Biochemist: The target is the energy transducer TonB from Cytophagales. Its site spans several strands, a helical patch and loops, including the N-terminal segment.

Target: MHVEVMPEFAGGINALRQYMQRNLRYPKQALTNAVSGKVFVSFTVQADGSISDVQVMKGLGYGTDEEATRVVSSMPAWTPGRQNSRPVAVRYTLPITFQYQ

Starting antibody Fv: VH: EVQLVESGGGLVQPGGSLRLSCAASGFTLSGSLVHWVRQAPGKGLEWVASIWVVMDVTSYADSVKGRFTISADTSKNTAYLQMNSLRAEDTAVYYCARDGQYIYKDNDPIPLGMAYWGQGTLVTVSS VL: DIQMTQSPSSLSASVGDRVTITCRASQSIGNNLAWYQQKPGKAPKLLIYSASRLQSGVPSRFSGSRSGTDFTLTISSLQPEDFATYYCQQSDPEGIATFGQGTKVEIK

Structure prediction before any mutation:
């Protein structure tokens, strides 16, 4: 099974990066313990672009899993994926980076 | 129709470099997990590298770390493998493959698995 | 590092036989295991993902199962087109992958 056109955050990759920069919060537990890494979040982009069924596939703990879930769940509607020129629901995975500085 | 086409293989001396290309059609690379997998003559499959294209998140096998770089150019819908400091043991057919991201169906798990493969390109590292 | 130990390395079987191939992970990987078929001169073909889920277009005679860290590919009634080499592969959300060494299924 394949998807001809993958879903996309409205405004593309640059808009997605800006959304993450503005909205991702570093949890206090993760800061206190200097936790860095990537949380891999999976979700469905529905045919209407809405986000549903958000799951952490691989996380870091220390509140990062919950924060990654919150940020993804709060996203505006995406441009849906397409198959045979029709919008279709697509399962999408987004790596979310927490980098301690 | 989904298609992956590798190119850039050839004969190269030890210590040399090659850049492999994986041109995708029938799907968009952005949002995809793409792998390079190699197979030495008469041997099994060996994973080499992968990239989550959307955020440029890469992973490498220990045998190639520091020598190989995977990348993607979404404007050309193409992934690349830059291979430097090549060795005889890098001789193999190199496949690119797209990992799952299937049309969603109710209660389906998140499917991971290399569902689409190119035909491979041969890299020979020999004096 | 996760290692995938696949057995047997080869087997001989007749058309109609039930064939079982096993793969053991060196540590827990949940259901993150795929099975591939490869014929000479061809790219691998995905058969099973998530340990037991049949890929679209794959005949129902193929099935996969898991018990702890032991994974099994079963062909319920071997057909002539099933003579090939089979690989298991640990899958991972980061994209790291590890293949078993392969099992060659030959005609008896």
């Amino acid at each position: 099974m394949h998807v001809e056109v993958m879903p996309e955050f409205a405004g593309g990759i640059n808009a997605l990066r800006q959304y993450m920069q503005r909205n991702l919060r570093y949890p206090k537990q993760a800061l206190t313990n200097a936790v860095s890494g990537k949380v891999f979040v999976s979700f469905t982009v529905q045919a209407d672009g809405s986000i549903s069924d958000v799951q952490v596939m691989k996380g870091l703990g220390y509140g990062t899993d919950e924060e990654a879930t919150r940020v993804v769940s709060s996203m505006p509607a995406w441009t849906p994926g397409r198959q045979n020129s029709r919008p279709v629901a697509v399962r999408y995975t987004l790596p979310i980076t927490f980098q301690y500085q | 129709e989904v298609q992956l086409v590798e190119s850039g293989g050839g004969l190269v001396q030890p210590g040399g470099s090659l850049r492999l290309s994986c041109a995708a059609s029938g799907f968009t690379l952005s949002g995809s997990l793409v792998h390079w997998v190699r197979q030495a003559p008469g041997k099994g499959l060996e994973w080499v590298a992968s990239i989550w294209v959307v955020m440029d998140v890469t992973s490498y096998a220990d045998s190639v770390k520091g020598r190989f770089t995977i990348s993607a150019d979404t404007s050309k819908n193409t992934a690349y493998l830059q291979m430097n400091s090549l060795r005889a043991e890098d001789t193999a057919v190199y496949y690119c493959a797209r990992d799952g991201q299937y049309i969603y169906k109710d209660n389906d798990p998140i499917p991971l698995g290399m569902a689409y493969w190119g035909q491979g390109t041969l890299v020979t590292v020999s004096s | 590092d996760i290692q995938m130990t696949q057995s047997p390395s080869s087997l001989s079987a007749s058309v109609g036989d039930r064939v079982t191939i096993t793969c053991r992970a060196s540590q827990s990987i949940g259901n993150n295991l795929a099975w591939y078929q490869q014929k000479p001169g061809k790219a691998p073909k995905l058969l099973i993902y998530s340990a037991s889920r049949l890929q679209s277009g794959v005949p129902s005679r193929f099935s996969g199962s898991r018990s702890g860290t032991d994974f099994t590919l079963t062909i319920s009634s071997l057909q002539p087109e099933d003579f090939a080499t089979y690989y298991c592969q640990q899958s991972d959300p980061e994209g790291i992958a590890t293949f078993g060494q392969g099992t060659k299924v030959e005609i008896k």

How should I read the mutants?

Structural biologist: Every structure and every shift in binding is a prediction, not a measurement. Antibody residues carry VH or VL, and unmarked residues are TonB's. Numbering is sequential along each chain rather than by an antibody scheme.

Biochemist: What do VH V53P, Q101F, I103V and K105E do together?

Structural biologist: The predicted effect is strongly negative, so the starting design stays. VH P53 gains a backbone hydrogen bond to R17, but in CDR-H3, VH F101 loses M6 and the shorter VH V103 keeps M1 while losing Q83 and V88. VH Y104 also loses its backbone bond to A89. A loosened CDR-H3 may be responsible.

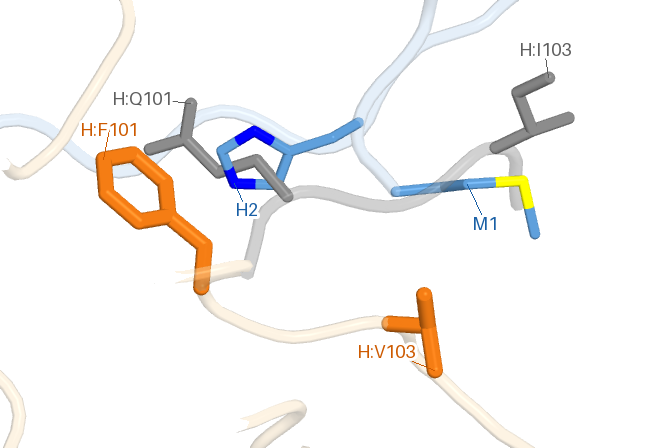
VH Q101F and I103V near target M1 and H2, old binder overlaid on the new pose, with old side chains gray, new ones orange and target residues blue. These views use one predicted model apiece and draw its polar contacts as dashes; the description keeps to bonds found in a majority of the models.

Biochemist: And VH W52N with VL E94I?

Structural biologist: The modelled interface deteriorates sharply, and the antibody cannot be placed reliably. VH W52 in CDR-H2 normally covers F40, T93 and P95, while VL E94 in CDR-L3 touches F40 and forms a salt bridge with K58. Losing the ring, the charge or both could explain it.

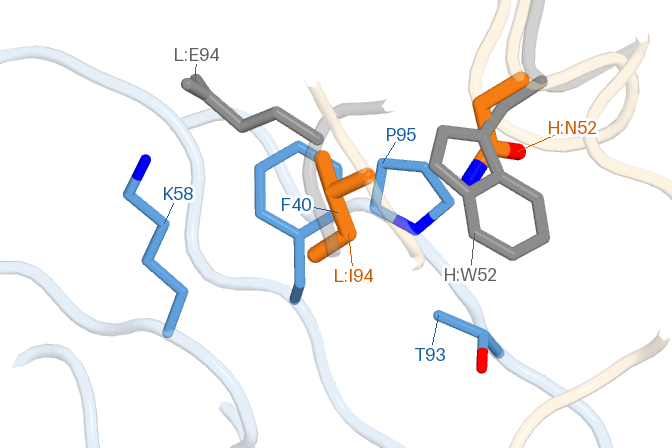
VH W52N and VL E94I on the earlier pose, with target F40, K58, T93 and P95.

Biochemist: What about VH V34I and N107D?

Structural biologist: The predicted effect is positive, making this the best design so far. Neither position, in CDR-H1 and CDR-H3, holds the target before or after. Elsewhere, VH V54 reaches Y92 and VH I103 reaches H2 while other contacts lapse, so the benefit may be indirect.

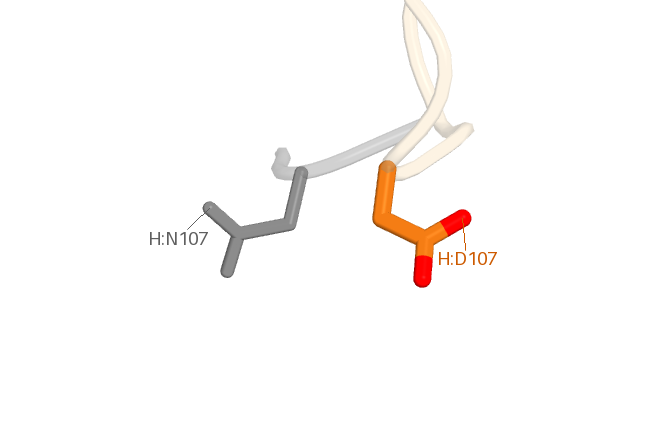
VH N107D, with no target residue close enough to draw.

Biochemist: On that background, VH W52L and VL D92N?

Structural biologist: The predicted effect is heavily negative, with no dependable pose. Leucine is hydrophobic but lacks the flat ring lying against F40 and P95, and asparagine cannot reproduce the salt bridge from VL D92 to K58. Either might matter.

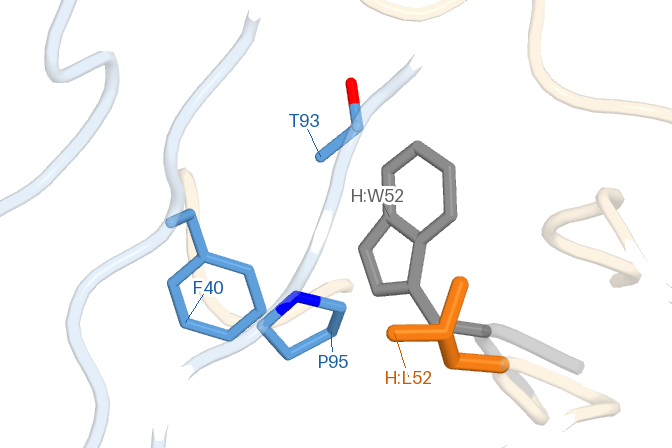
VH W52L on the earlier pose, with target F40, T93 and P95.

Biochemist: How do VH L112F and VL Q55E fare?

Structural biologist: The modelled interface is essentially unchanged, so neither is kept. These CDR-H3 and CDR-L2 positions make no lasting target contact in either design.

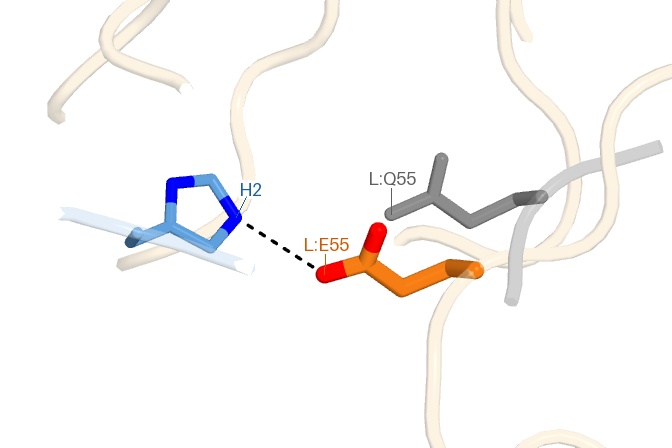
VL Q55E near target H2.

Biochemist: And VL Q55E with VH D107S?

Structural biologist: The modelled interface improves, and both carry forward. VL E55 now touches and hydrogen-bonds H2, a suitable partner for a carboxylate, while VH 107 stays uninvolved. VH Q101 gains a backbone bond to V3 as VH T28 loses one to E4. Since the same glutamate makes no steady contact in the previous mutant, context probably matters.

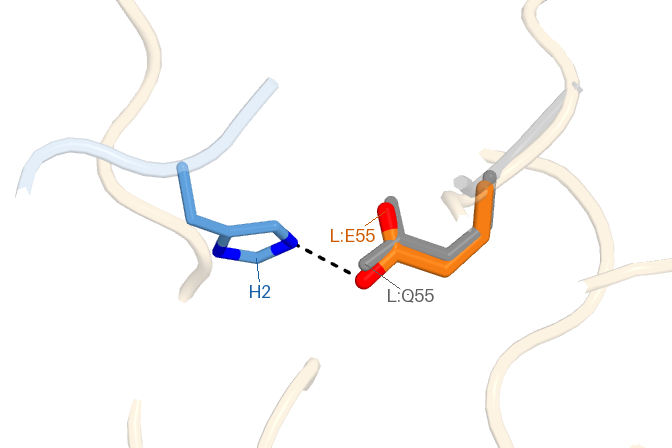
VL Q55E beside target H2, old binder overlaid on the new pose.

Biochemist: What happens with VH Q101F and Y104E?

Structural biologist: Their predicted effect is negative. VH F101 reaches Y92 but loses the backbone bond to V3. VH Y104 lies across T44, A89, V90 and R91 and hydrogen-bonds D53. Glutamate keeps only T44 and puts a negative charge near D53, which probably repels it.

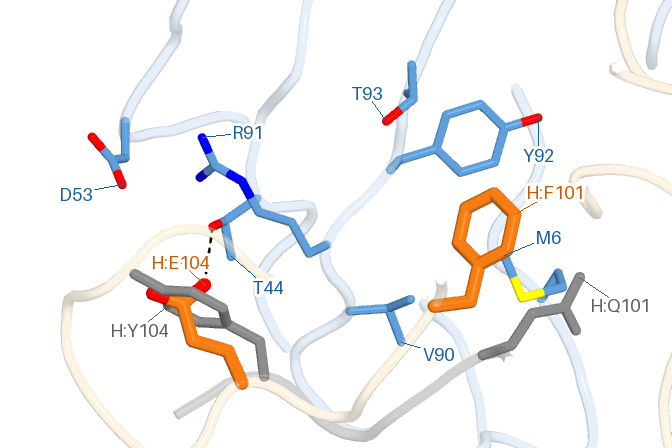
VH Y104E and Q101F among target M6, T44, D53 and V90 to T93.

Biochemist: Take VH Q101E, I103V and S107D, plus VL N32Y.

Structural biologist: The modelled interface deteriorates. VH E101 loses the backbone bond to V3, and VH V103 retains V88 but gives up M1, V3 and Q83. VL Y32 in CDR-L1 only grazes M57, apparently too little to compensate.

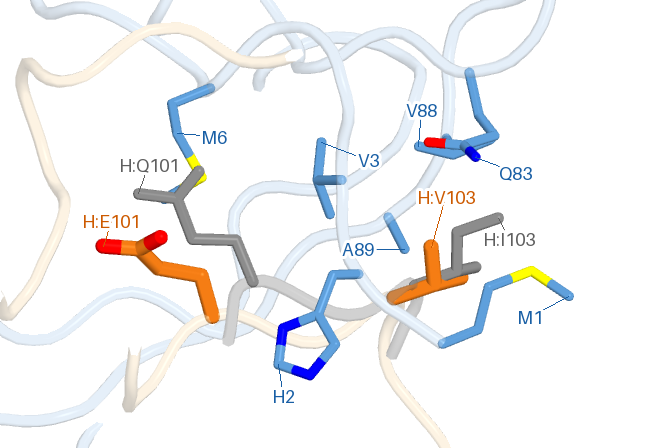
VH I103V and Q101E with target M1 to V3, M6, Q83, V88 and A89.

Biochemist: What about VH Q101F and K105E alone?

Structural biologist: The predicted effect is strongly negative. VH F101 keeps V3 and M6 and adds Y92, while VH E105 newly brushes M1. VH Y104 loses V90 and VH Y116 its hydrogen bond to H2, but the contacts hardly explain so large a drop.

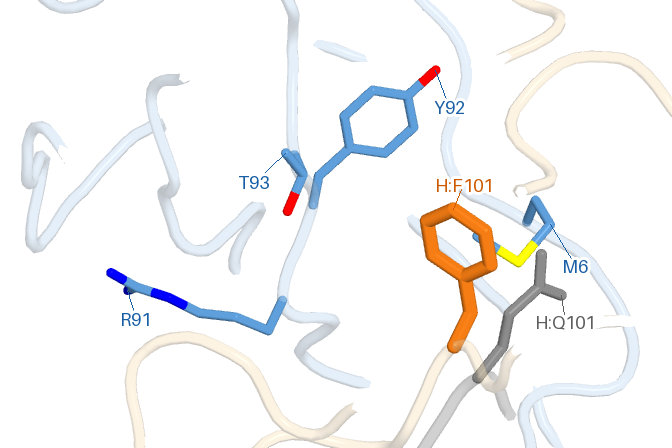
VH Q101F with target M6, R91, Y92 and T93.

Biochemist: And VH Q101F with VL E55Q?

Structural biologist: Here the modelled interface deteriorates badly. VH F101 loses V3 and M6, merely skimming M1 and T93, and VL Q55 releases H2. Every mutant containing VH Q101F fares worse, suggesting a poor fit for the ring, though that change never appears alone.

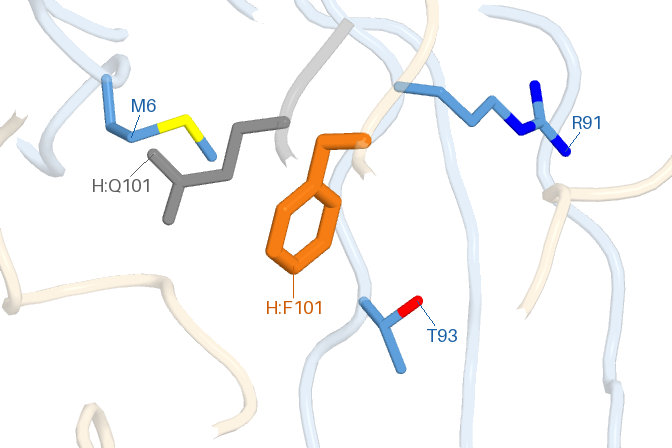
VH Q101F with target M6, R91 and T93.

Biochemist: What comes of VH W52Y, D99K and I110P with VL D92S?

Structural biologist: A positive predicted effect, so all four join the best design so far. VH Y52 preserves aromatic contact with F40, T93 and P95, and VH P110 rests against M57 and R91 just as isoleucine does. VH 99 has no persistent contact either way. VL S92 gives up a salt bridge to K58, which therefore seems dispensable here. No new contact explains the gain.

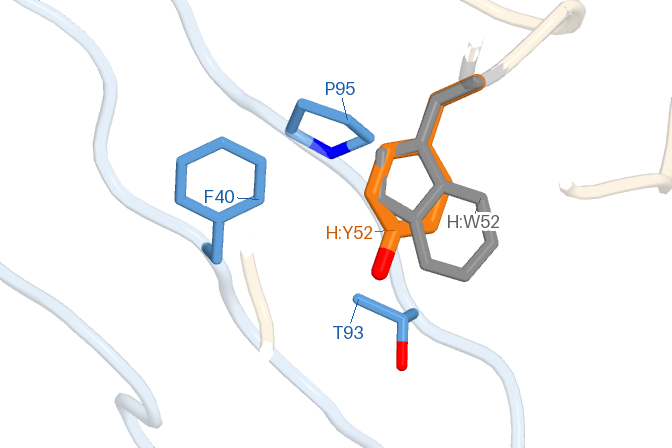
VH W52Y against target F40, T93 and P95.

Biochemist: How about VH V53I and Y102M?

Structural biologist: The modelled interface deteriorates greatly. VH I53 loses the backbone bond to R17, and VH M102 trades H2 for glancing contacts with M1 and A89 to R91. The flanking VH Q101 and VH I103 lose their backbone bonds to V3 and M1, suggesting a disturbed loop.

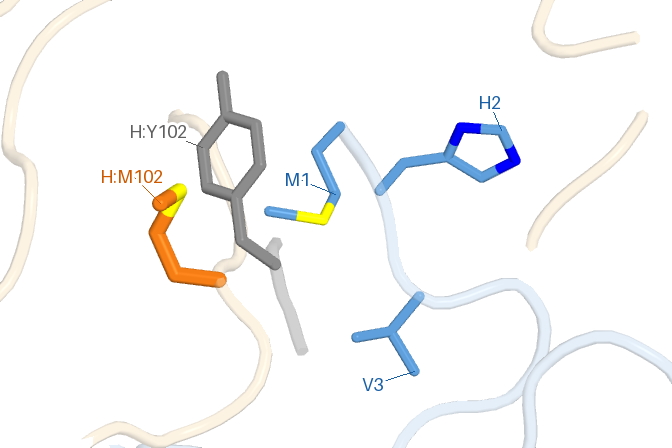
VH Y102M beside target M1, H2 and V3.

Biochemist: And VH Y52W with S107G?

Structural biologist: The predicted effect is about neutral, and neither is adopted. Both rings cover F40, T93 and P95, so either seems suitable. VH 107 still has no stable target contact.

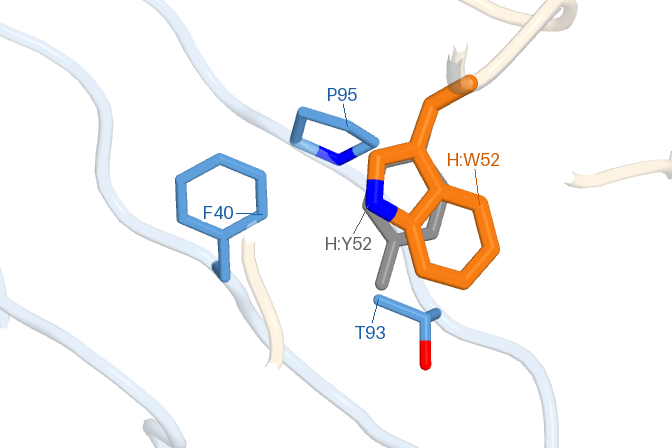
VH Y52W against target F40, T93 and P95.

Biochemist: What do VH Y102D and Y116F do?

Structural biologist: The predicted effect is negative. VH D102 replaces a ring resting on H2 with faint contacts. VH F116, also in CDR-H3, still touches H2 but loses its hydroxyl and the hydrogen bond. Both could loosen the hold on that histidine.

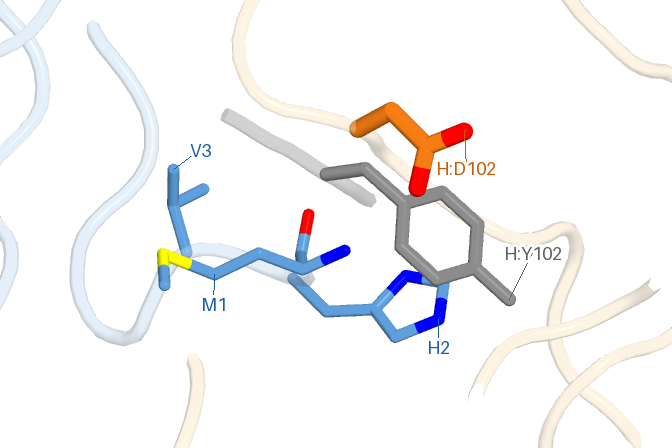
VH Y102D beside target M1, H2 and V3.

Biochemist: Consider VH Y102F, A115Y and Y116F with VL S56M.

Structural biologist: The modelled interface deteriorates. All three VH rings touch H2, and VL M56 newly reaches M1. However, hydrogen bonds from VH 116 to H2 and VH V54 to R17 disappear, as in the previous mutant. Extra nonpolar contact apparently cannot make up for them.

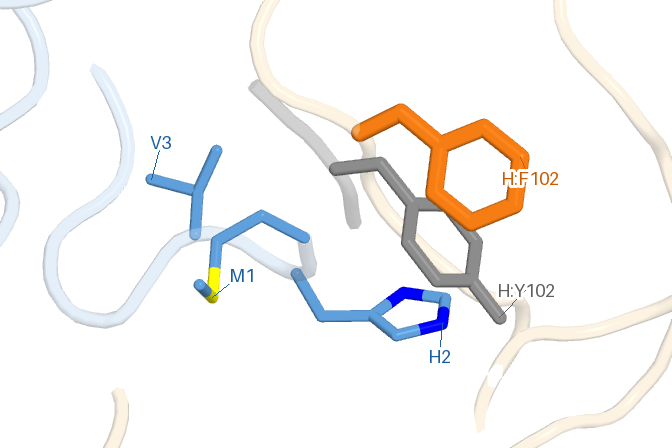
VH Y102F beside target M1, H2 and V3.

Biochemist: What about VH Y52D and P110Y with VL Y49D and E94W?

Structural biologist: The predicted effect is severely negative, leaving no trustworthy pose. VH D52 puts charge where a ring meets F40 and P95, VL W94 cannot form the K58 salt bridge, and VH Y110 adds bulk by M57 and R91. Framework residue VL Y49 has no regular target contact to lose. The blame cannot be apportioned.

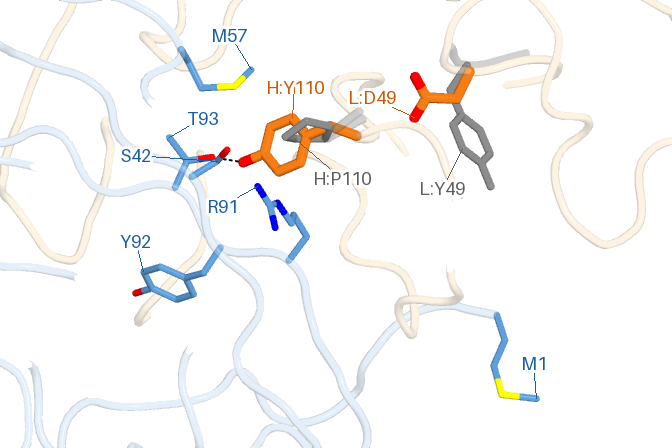
VH P110Y and VL Y49D with target M1, S42, M57 and R91 to T93.

Biochemist: And VH G31R with I103F?

Structural biologist: The modelled interface deteriorates steeply, and the pose shifts. VH R31 in CDR-H1 loses glycine's light touch on M6 and Y92. VH F103 loses M1, Q83 and V88, backbone bond included. One or both side chains may be too bulky.

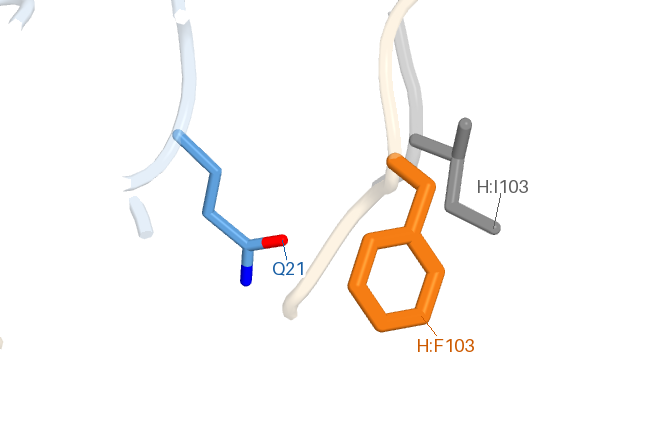
VH I103F with target Q21, old binder overlaid on the new pose.

Biochemist: Which design is best overall?

Structural biologist: The one carrying VH V34I, W52Y, D99K, N107S and I110P with VL Q55E and D92S. Its modelled interface improves greatly on the start and is confidently predicted.

Final design: VH: EVQLVESGGGLVQPGGSLRLSCAASGFTLSGSLIHWVRQAPGKGLEWVASIYVVMDVTSYADSVKGRFTISADTSKNTAYLQMNSLRAEDTAVYYCARKGQYIYKDSDPPPLGMAYWGQGTLVTVSS VL: DIQMTQSPSSLSASVGDRVTITCRASQSIGNNLAWYQQKPGKAPKLLIYSASRLESGVPSRFSGSRSGTDFTLTISSLQPEDFATYYCQQSSPEGIATFGQGTKVEIK

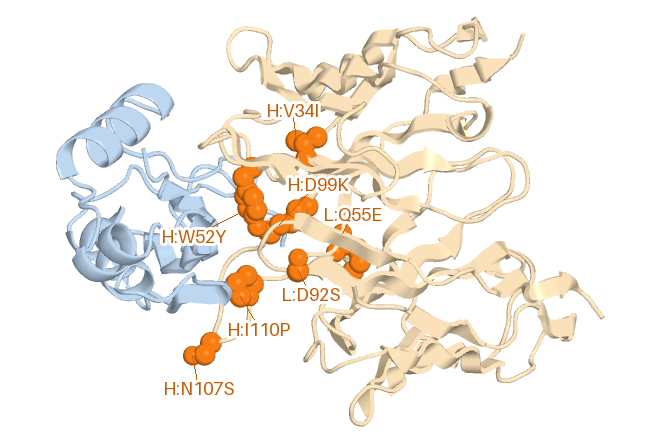
The final complex, target pale blue and binder pale orange, with side chains differing from the start as orange spheres.

Biochemist: So what does this target want from a binder?

Structural biologist: The predictions favor tyrosine or tryptophan at VH 52 over F40, T93 and P95, with hydrophobic VH V54, VH M55 and VH V57 alongside, although those three are never varied. In CDR-H3 they favor glutamine at VH 101, isoleucine at VH 103 and tyrosine at VH 104, whose backbones pair with V3, M1 and A89, plus a compact nonpolar VH 110 against M57 and R91. Around H2 they prefer tyrosines at VH 102 and VH 116 and glutamate at VL 55, while VL E94 supplies the charge opposite K58.

They argue against nonaromatic residues at VH 52, phenylalanine at VH 101, a smaller or bulkier VH 103, an acid near D53, and removing the VH Y116 hydroxyl or VL E94 charge. Because every mutant combines changes, each of these preferences is an inference.